# Swapping residues in an antibody Fv against a Pallidibacillus glutaredoxin family protein

Target sequence: MVELILYAREGCHLCEEAELQLKVLQTSFPFNVKQIDIETDDQLNLKYGLSIPVIEYKGQVIQEGKIDTGKLILILQKIMEDNGCTI

Starting Fv, with heavy (H:) and light (L:) chains each numbered sequentially: VH: EVQLVESGAEVKKPGSSVKVSCMASGGSFNRFGISWVRQAPGQGLEWMGGIIPFPGIANYAQKFQGRVTITADASTSTVYMELSSLRSEDTAVYYCARLGSDTDNPFNLFALDVWGQGTTVTVSS VL: QSALTQPASLSGSPGQSITISCSGSSSDVGDLDDVSWYQQHPGKAPKLIIYDVSNRPSGVSDRLSGSKSGTTASLTISGLQAEDEADYYCSSYLDGFYTVFGGGTKLTVL

The predicted pose of the binder on its target:
């Protein structure tokens, strides 16, 4: 199963929007989301604190900040194809 | 590799509609988006709208909102663009183009990398 | 008027380098983070030559390079050749797969 990591923190409006967008896309694409609160790790807060929300796949940031659904769909289509998922 | 083949030239009267097809071959139809871009004689490129065939989301330039409809048929790997209420200024070459990429790194390409040959639509009375 | 402004025409001599500018003229196009460039010879479909500001698709000459500074993107063609004579369009991807094109630049090689 494909897994995306969402780096976020509480009280982040853009992070809430990203969560909603990912939930909507899960109705069309088979993936899981692991959400990580960056405030639990000083290194993550240093790395992503000014960029959240950050969506990461296999160590690569695929979207950050204000999430563009069009780009995210195109990226997910490639990820699904690379993992042998029929859509 | 992906190729896009468009339907043949059309001659239309003002007030009518035209429907241009764009058939994709050589790749996964559900992996990329298709944009429609037109070019009037002697003029530049003008984006009209586009579709991501799966999950079937289309968007249109404000100028064409209400006159253009873009649809996809996955069973034939074909995208259609229909433009209604035609005027003489709609005379142009209409291109379909792929938004996305065949590359191993899809995170870097949000550009129109494969283009159809163009469909000439002439609107005259 | 396009939200991306290009010079209408430019010319250069064989062997020279030339730079085509593409400037964002409103906040709608932002910082031009997703700029692409297209080359179009007469009677032909456009061809993608630069994407993501500076990347070349396979098969595009390394004489062509892209860059940006602030809200201006640039296409540089070094070692001009007759085959570079064409129309050049910059383009920016916007939210929701919306795309905007510059007005185009006619490059003449003299």
């Amino acid at each position: 199963m494909v897994e995306l990591i969402l780096y976020a923190r509480e009280g982040c409006h853009l992070c809430e929007e990203a969560e909603l967008q990912l939930k909507v896309l899960q109705t069309s694409f088979p993936f899981n989301v692991k959400q990580i609160d960056i405030e639990t790790d000083d290194q993550l807060n240093l790395k992503y604190g000014l960029s959240i929300p950050v969506i990461e796949y296999k160590g690569q940031v695929i979207q950050e900040g204000k999430i563009d659904t069009g780009k995210l769909i195109l990226i997910l289509q490639k990820i699904m194809e690379d993992n042998g998922c029929t859509i | 590799e992906v190729q896009l083949v468009e339907s043949g030239a059309e001659v239309k009267k003002p007030g009518s509609s035209v429907k241009v097809s764009c058939m994709a071959s050589g790749g996964s139809f559900n992996r990329f988006g298709i944009s429609w871009v037109r070019q009037a004689p002697g003029q530049g490129l003008e984006w009209m709208g586009g579709i991501i065939p799966f999950p079937g989301i289309a968007n249109y330039a404000q100028k064409f909102q209400g006159r253009v409809t873009i649809t996809a048929d996955a069973s034939t790997s074909t995208v259609y663009m229909e433009l209604s209420s035609l005027r003489s200024e709609d005379t142009a070459v209409y291109y379909c183009a792929r938004l996305g990429s065949d590359t191993d790194n899809p995170f870097n390409l949000f550009a129109l990398d494969v283009w159809g040959q163009g469909t000439t639509v002439t609107v005259s009375s | 008027q396009s939200a991306l402004t290009q010079p209408a025409s430019l010319s250069g001599s064989p062997g020279q380098s030339i730079t085509i500018s593409c400037s964002g003229s409103s906040s709608d196009v932002g910082d031009l983070d997703d700029v692409s460039w297209y080359q179009q010879h007469p009677g032909k479909a456009p061809k993608l030559i630069i994407y993501d500001v500076s990347n070349r698709p396979s098969g595009v000459s390394d004489r062509l390079s892209g860059s940006k500074s602030g809200t201006t993107a640039s296409l540089t063609i070094s070692g001009l050749q007759a085959e570079d004579e064409a129309d050049y369009y910059c383009s920016s991807y916007l939210d929701g797969f919306y795309t905007v094109f510059g007005g185009g630049t006619k490059l003449t090689v003299l």

Every structure and outcome here is a computed view of the interface, not a laboratory measurement.

## H:N30L/R31Q/N105S

In CDR-H1, the H:Asn30 backbone hydrogen-bonds to target Gln77, and H:Arg31 forms a salt bridge with Glu81 while lying near the like-charged Lys78 (unprefixed residues are the target's). H:Asn105 in CDR-H3 grazes Gln60. The takeaway for this mutant is that predicted binding deteriorates.

H:Leu30 keeps the backbone bond, H:Gln31 merely rests against Glu81, and H:Ser105 makes no lasting contact. Losing the salt bridge probably outweighs any relief from repulsion.

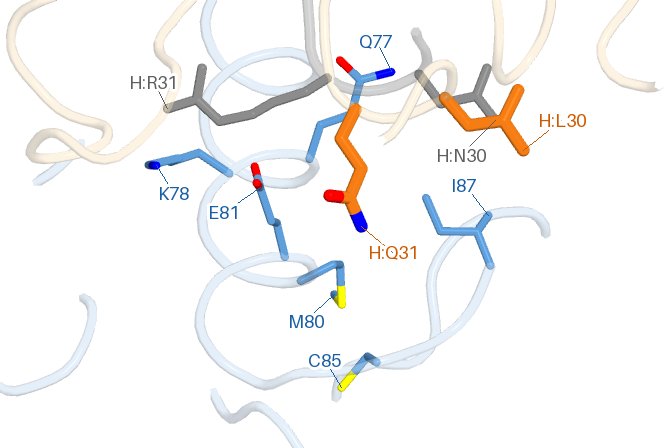
H:R31Q and H:N30L near target Gln77, Lys78 and Glu81, with old side chains gray, new ones orange and target residues blue. Throughout, dashed lines are the polar contacts of just the one model drawn; only those that persist from model to model count as bonds in the text.

## H:I52Y, L:D95K

H:Ile52 in CDR-H2 packs against Ile73, and L:Asp95 in CDR-L3 sits near the like-charged Asp68. When introduced together, these swaps are predicted to impair binding.

The mutant cannot be placed reliably. Although the charge reversal looks favorable, tyrosine may be too bulky beside Ile73.

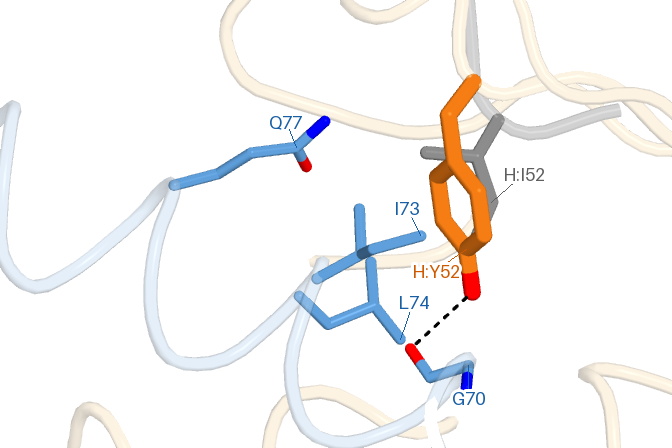
H:I52Y beside target Gly70, Ile73, Leu74 and Gln77.

## H:I52Q/F54N/F110T, L:Y93E

Besides H:Ile52, this mutant replaces three aromatics. H:Phe54 touches Ser28, Phe29 and Ile87; H:Phe110 covers Lys71, Leu74 and Ile75; and L:Tyr93 lies against Asp68 and Lys71, hydrogen-bonding to the former. The predicted result is a large loss relative to the current lead, still the starting Fv.

No dependable pose emerges. Polar replacements probably cover this hydrophobic surface poorly, and glutamate could repel Asp68.

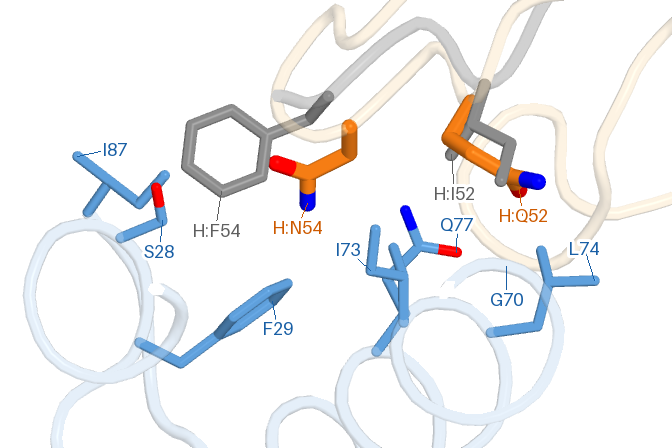
H:F54N and H:I52Q near target Phe29, Ile73, Leu74 and Ile87.

## H:P55F/G100D, L:G96F/F97L

H:Pro55 touches Ile73, while H:Gly100 has no stable partner. The L:Gly96 backbone bonds to Asp68, and L:Phe97 brushes Gly70. In the model, this mutant may well bind more tightly than the current lead, and it takes over.

H:Phe55 spans Ile73, Ser28 and Phe29, taking the last two from H:Phe54, which also loses a backbone bond to Gln77. H:Asp100 forms a salt bridge with Lys78, and the H:Ser101 backbone bonds to the same lysine. L:Phe96 keeps its backbone bond and adds packing on Thr69 and Gly70, while L:Leu97 loses touch. Wider coverage and the new charge pair plausibly both contribute.

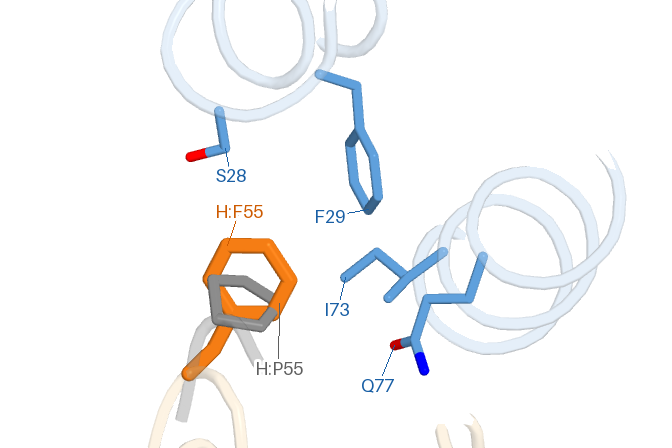
H:P55F with target Ser28, Phe29, Ile73 and Gln77.

## H:T103S, L:Y93W

H:Thr103 makes no regular contact, whereas L:Tyr93 engages Asp68 and Lys71. Introduced into the current lead, the pair is a predicted setback.

L:Trp93 retains a hydrogen bond to Asp68 and reaches Gly70 and Leu74 as well. H:Ser103 skims Lys78, but H:Ser101 loses its bond there. The contacts do not clearly explain the loss: touching more residues need not mean fitting better.

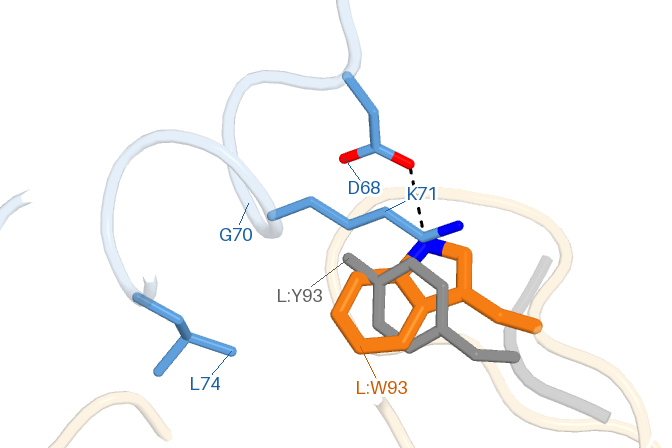
L:Y93W against target Asp68, Gly70, Lys71 and Leu74.

## H:F54I/S101R/D104S, L:L97F

H:Phe54 now packs on Ile87, and the H:Ser101 backbone bonds to Lys78. H:Asp104 and L:Leu97 have no consistent partners. The takeaway is that modelled binding weakens.

H:Ile54 still meets Ile87, H:Ser104 stays free, and L:Phe97 reaches Gly70 and Leu74. H:Arg101 lies against Leu74 and Lys78, while the H:Asp100 salt bridge disappears and H:Phe110 leaves Lys71 and Leu74. A positive side chain beside Lys78 may disrupt this arrangement.

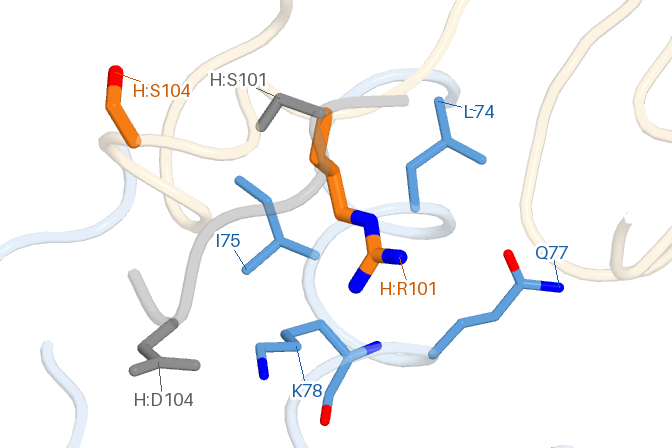
H:S101R and H:D104S near target Leu74, Ile75, Gln77 and Lys78.

## H:F110Y, L:D95N

H:Phe110 covers Lys71, Leu74 and Ile75, while L:Asp95 only grazes Asp68. When introduced, these swaps have little effect on predicted binding, and the current lead stays.

H:Tyr110 gives up Ile75, which H:Pro106 picks up, and H:Phe107 adds Val61. L:Asn95 remains peripheral. The packing seems to be redistributed without a net gain.

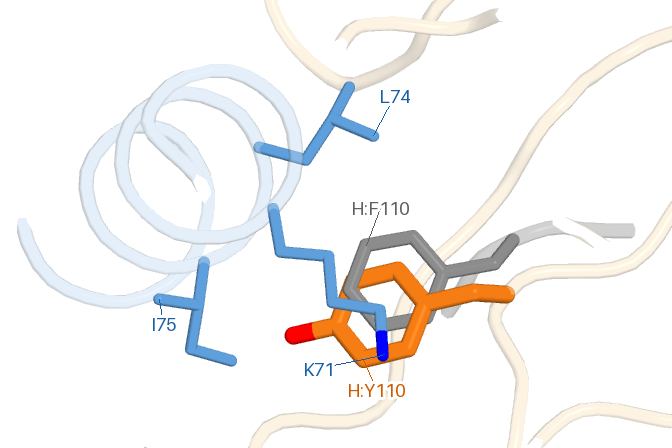
H:F110Y beside target Lys71, Leu74 and Ile75.

## H:N108Q/L109V

In CDR-H3, H:Asn108 has no steady partner and H:Leu109 brushes Lys78. The computed result is a gain in binding over the current lead, so both swaps are kept.

H:Gln108 just reaches Gln60, and H:Val109 stays clear of the target. H:Ile52 gains Leu74, while H:Ser101 loses its Lys78 bond. These modest shifts leave the gain largely unexplained.

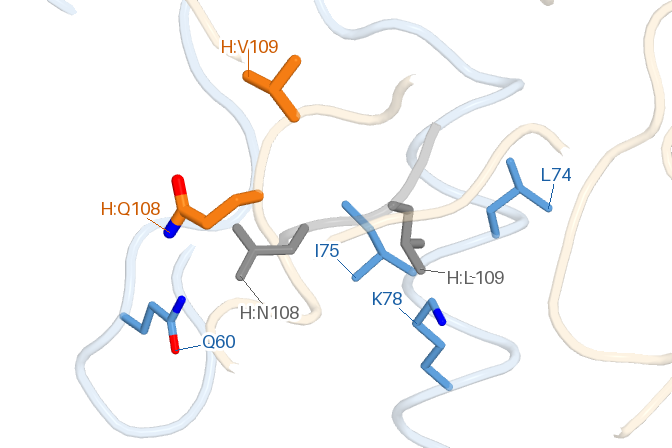
H:N108Q/L109V near target Gln60, Leu74, Ile75 and Lys78.

## H:F32Y/F107Y

H:Phe32 in CDR-H1 lightly touches Leu74. H:Phe107 sits between strand residues Tyr57, Gln60 and Ile62 and helix residues Ile75, Lys78 and Ile79. This mutant may well bind more tightly, by prediction, and becomes the current lead.

H:Tyr32 remains marginal. H:Tyr107 releases Gln60 and Ile62 but keeps the other contacts and hydrogen-bonds to Asp82. A ring that covers nonpolar surface while offering a hydroxyl to an acid is the likelier explanation, though neither swap is tested alone.

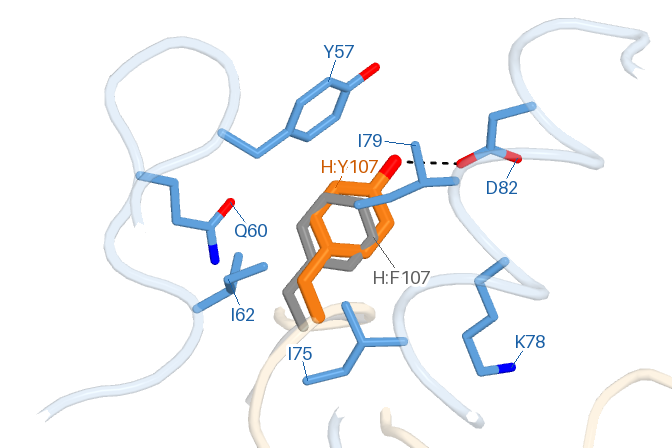
H:F107Y among target Tyr57, Ile75, Lys78, Ile79 and Asp82.

## H:Q108R, L:Y93F

In the current lead, H:Gln108 hydrogen-bonds to the Val61 backbone, and L:Tyr93 to Asp68. Introduced here, the two swaps are a major setback for predicted binding.

H:Arg108 trades its bond for a salt bridge with Glu64. L:Phe93, lacking the hydroxyl, keeps only Lys71, and H:Asp100 loses Lys78. One new charge pair apparently cannot repay these losses.

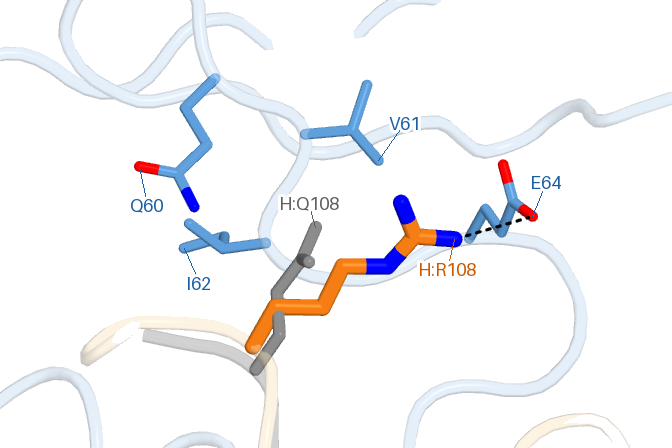
H:Q108R near target Gln60, Val61, Ile62 and Glu64.

## H:D100P/Y107F, L:Y93L/F96G

H:Asp100 pairs with Lys78, H:Tyr107 bonds to Asp82, L:Tyr93 bonds to Asp68, and L:Phe96 covers Thr69 and Gly70. The takeaway is that predicted binding deteriorates sharply.

The model finds no trustworthy placement. Removing a charge, two hydroxyls and aromatic surface together probably weakens both CDR3 loops' contacts, with no single culprit identifiable.

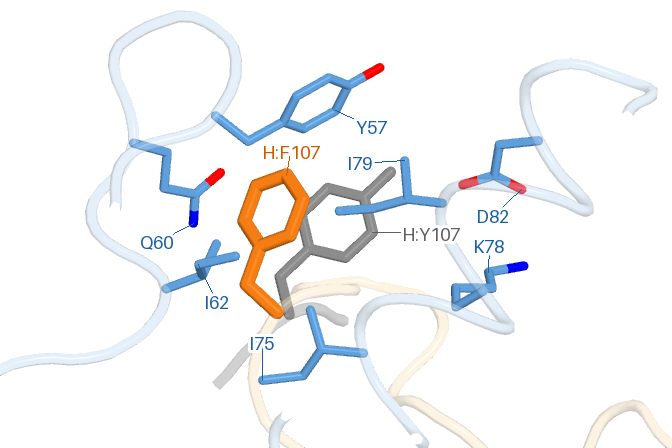
H:Y107F with target Tyr57, Ile75, Lys78, Ile79 and Asp82.

## H:N30Q/T103S/V109E

H:Asn30 bonds to Gln77 through its backbone, while H:Thr103 and H:Val109 make no lasting contact. When introduced, these swaps improve predicted binding, and all are carried forward.

The longer H:Gln30 keeps that bond, adds another to the Gln77 backbone, and packs against Gln77 and Ile87. H:Glu109 forms a salt bridge with Lys71. H:Ser103 remains unengaged, so the other two swaps probably supply the benefit.

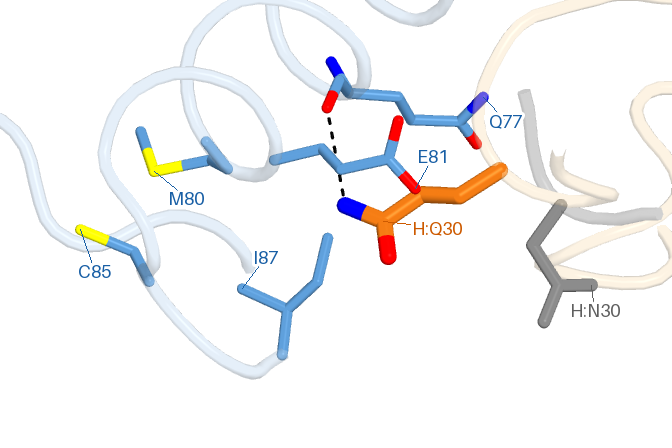
H:N30Q near target Gln77, Met80, Glu81 and Ile87.

## H:Y32L, L:F96P

H:Tyr32 grazes Leu74, and L:Phe96 rests on Gly70 with its backbone bonded to Asp68. The predicted result is a heavy loss relative to the current lead.

The pose becomes uncertain. Proline removes the ring, lacks a backbone NH and constrains the loop, any of which could matter. H:Tyr32 might also support its own loop.

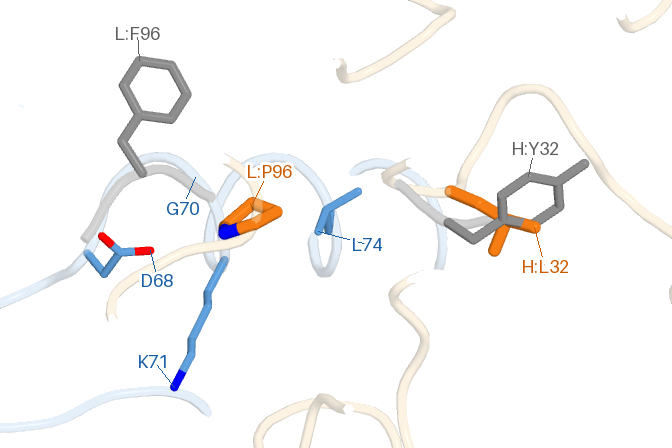
L:F96P and H:Y32L laid onto the earlier design's pose, near target Asp68, Gly70, Lys71 and Leu74.

## H:F54A/D100E, L:F96N

H:Phe54 packs against Ile87, H:Asp100 pairs with Lys78, and L:Phe96 covers Gly70. In the model, this mutant may well bind far less tightly than the current lead.

H:Glu100 preserves the salt bridge, and L:Asn96 keeps the Asp68 bond while adding one to the Gly70 backbone. However, H:Ala54 leaves Ile87 and only skims Gln77, and H:Gln30 loses its added contacts. Polar bonds seem a poor substitute for the two rings.

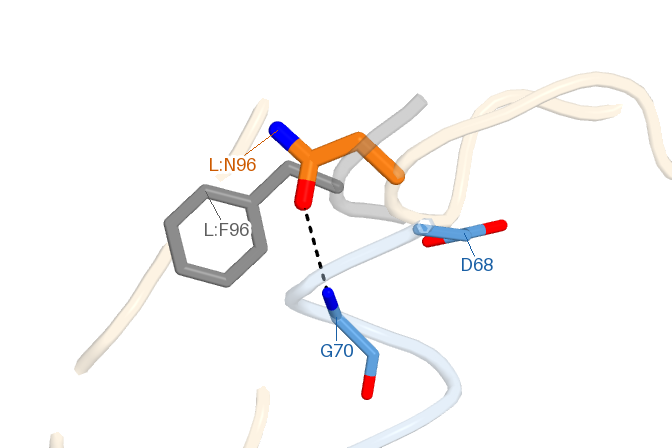
L:F96N beside target Asp68 and Gly70.

## H:Q108R, L:F96G

H:Gln108 bonds to the Val61 backbone, and the L:Phe96 ring lies over Gly70. Introduced together, these swaps are a severe setback for computed binding.

H:Arg108 leaves Val61 and bonds to Lys71 through its backbone. L:Gly96 retains the Asp68 bond but uncovers Gly70, and H:Gln30 again loses its added contacts. The backbone bond at L:96 appears insufficient, although arginine, present in both mutants that lose H:Gln108, may share the blame.

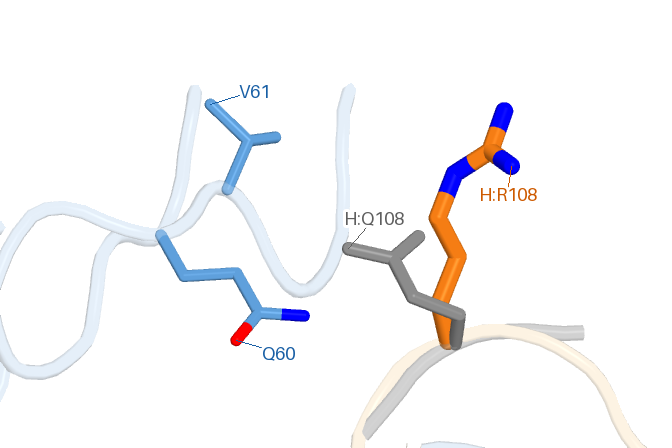
H:Q108R near target Gln60 and Val61.

## The final design and what the target favors

The best design carries H:N30Q/F32Y/P55F/G100D/T103S/F107Y/N108Q/L109E and L:G96F/F97L. It has a confidently modelled interface and is predicted to bind far better than the starting Fv.

Final sequence: VH: EVQLVESGAEVKKPGSSVKVSCMASGGSFQRYGISWVRQAPGQGLEWMGGIIPFFGIANYAQKFQGRVTITADASTSTVYMELSSLRSEDTAVYYCARLDSDSDNPYQEFALDVWGQGTTVTVSS VL: QSALTQPASLSGSPGQSITISCSGSSSDVGDLDDVSWYQQHPGKAPKLIIYDVSNRPSGVSDRLSGSKSGTTASLTISGLQAEDEADYYCSSYLDFLYTVFGGGTKLTVL

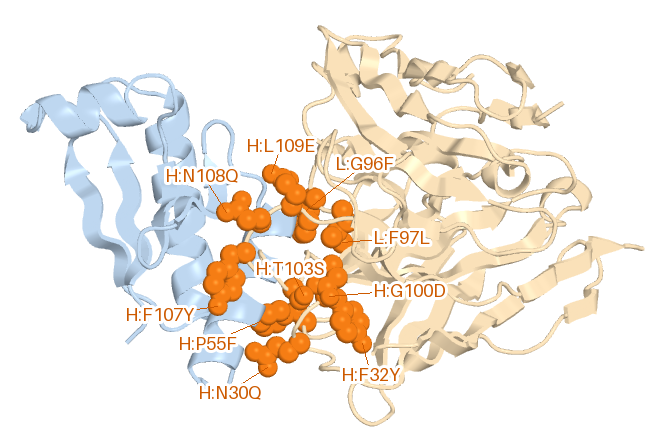
The final complex, with the target pale blue, the binder pale orange and side chains that differ from the start as orange spheres.

The predictions favor hydrophobic cover over the target helix bearing Ile73, Leu74 and Ile75, supplied by H:Ile52, H:Phe55, H:Leu99 and H:Phe110. Aromatic rings extend that cover, with H:Phe54 on Ile87 and L:Phe96 on Gly70. Tyrosine suits places where packing meets an acid: H:107 by Asp82 and L:93 by Asp68.

Around this core, they favor complementary charges: H:Asp100 for Lys78, H:Glu109 and L:Asp34 for Lys71, and H:Arg31 for Glu81 and Asp82. Glutamines at H:30 and H:108 reach the backbones of Gln77 and Val61.

Because the swaps come in groups, individual assignments remain inferences. Still, the predictions argue against replacing H:Ile52, L:Tyr93 or L:Phe96, placing arginine at H:101 or H:108, and exchanging interface aromatics for small or polar side chains.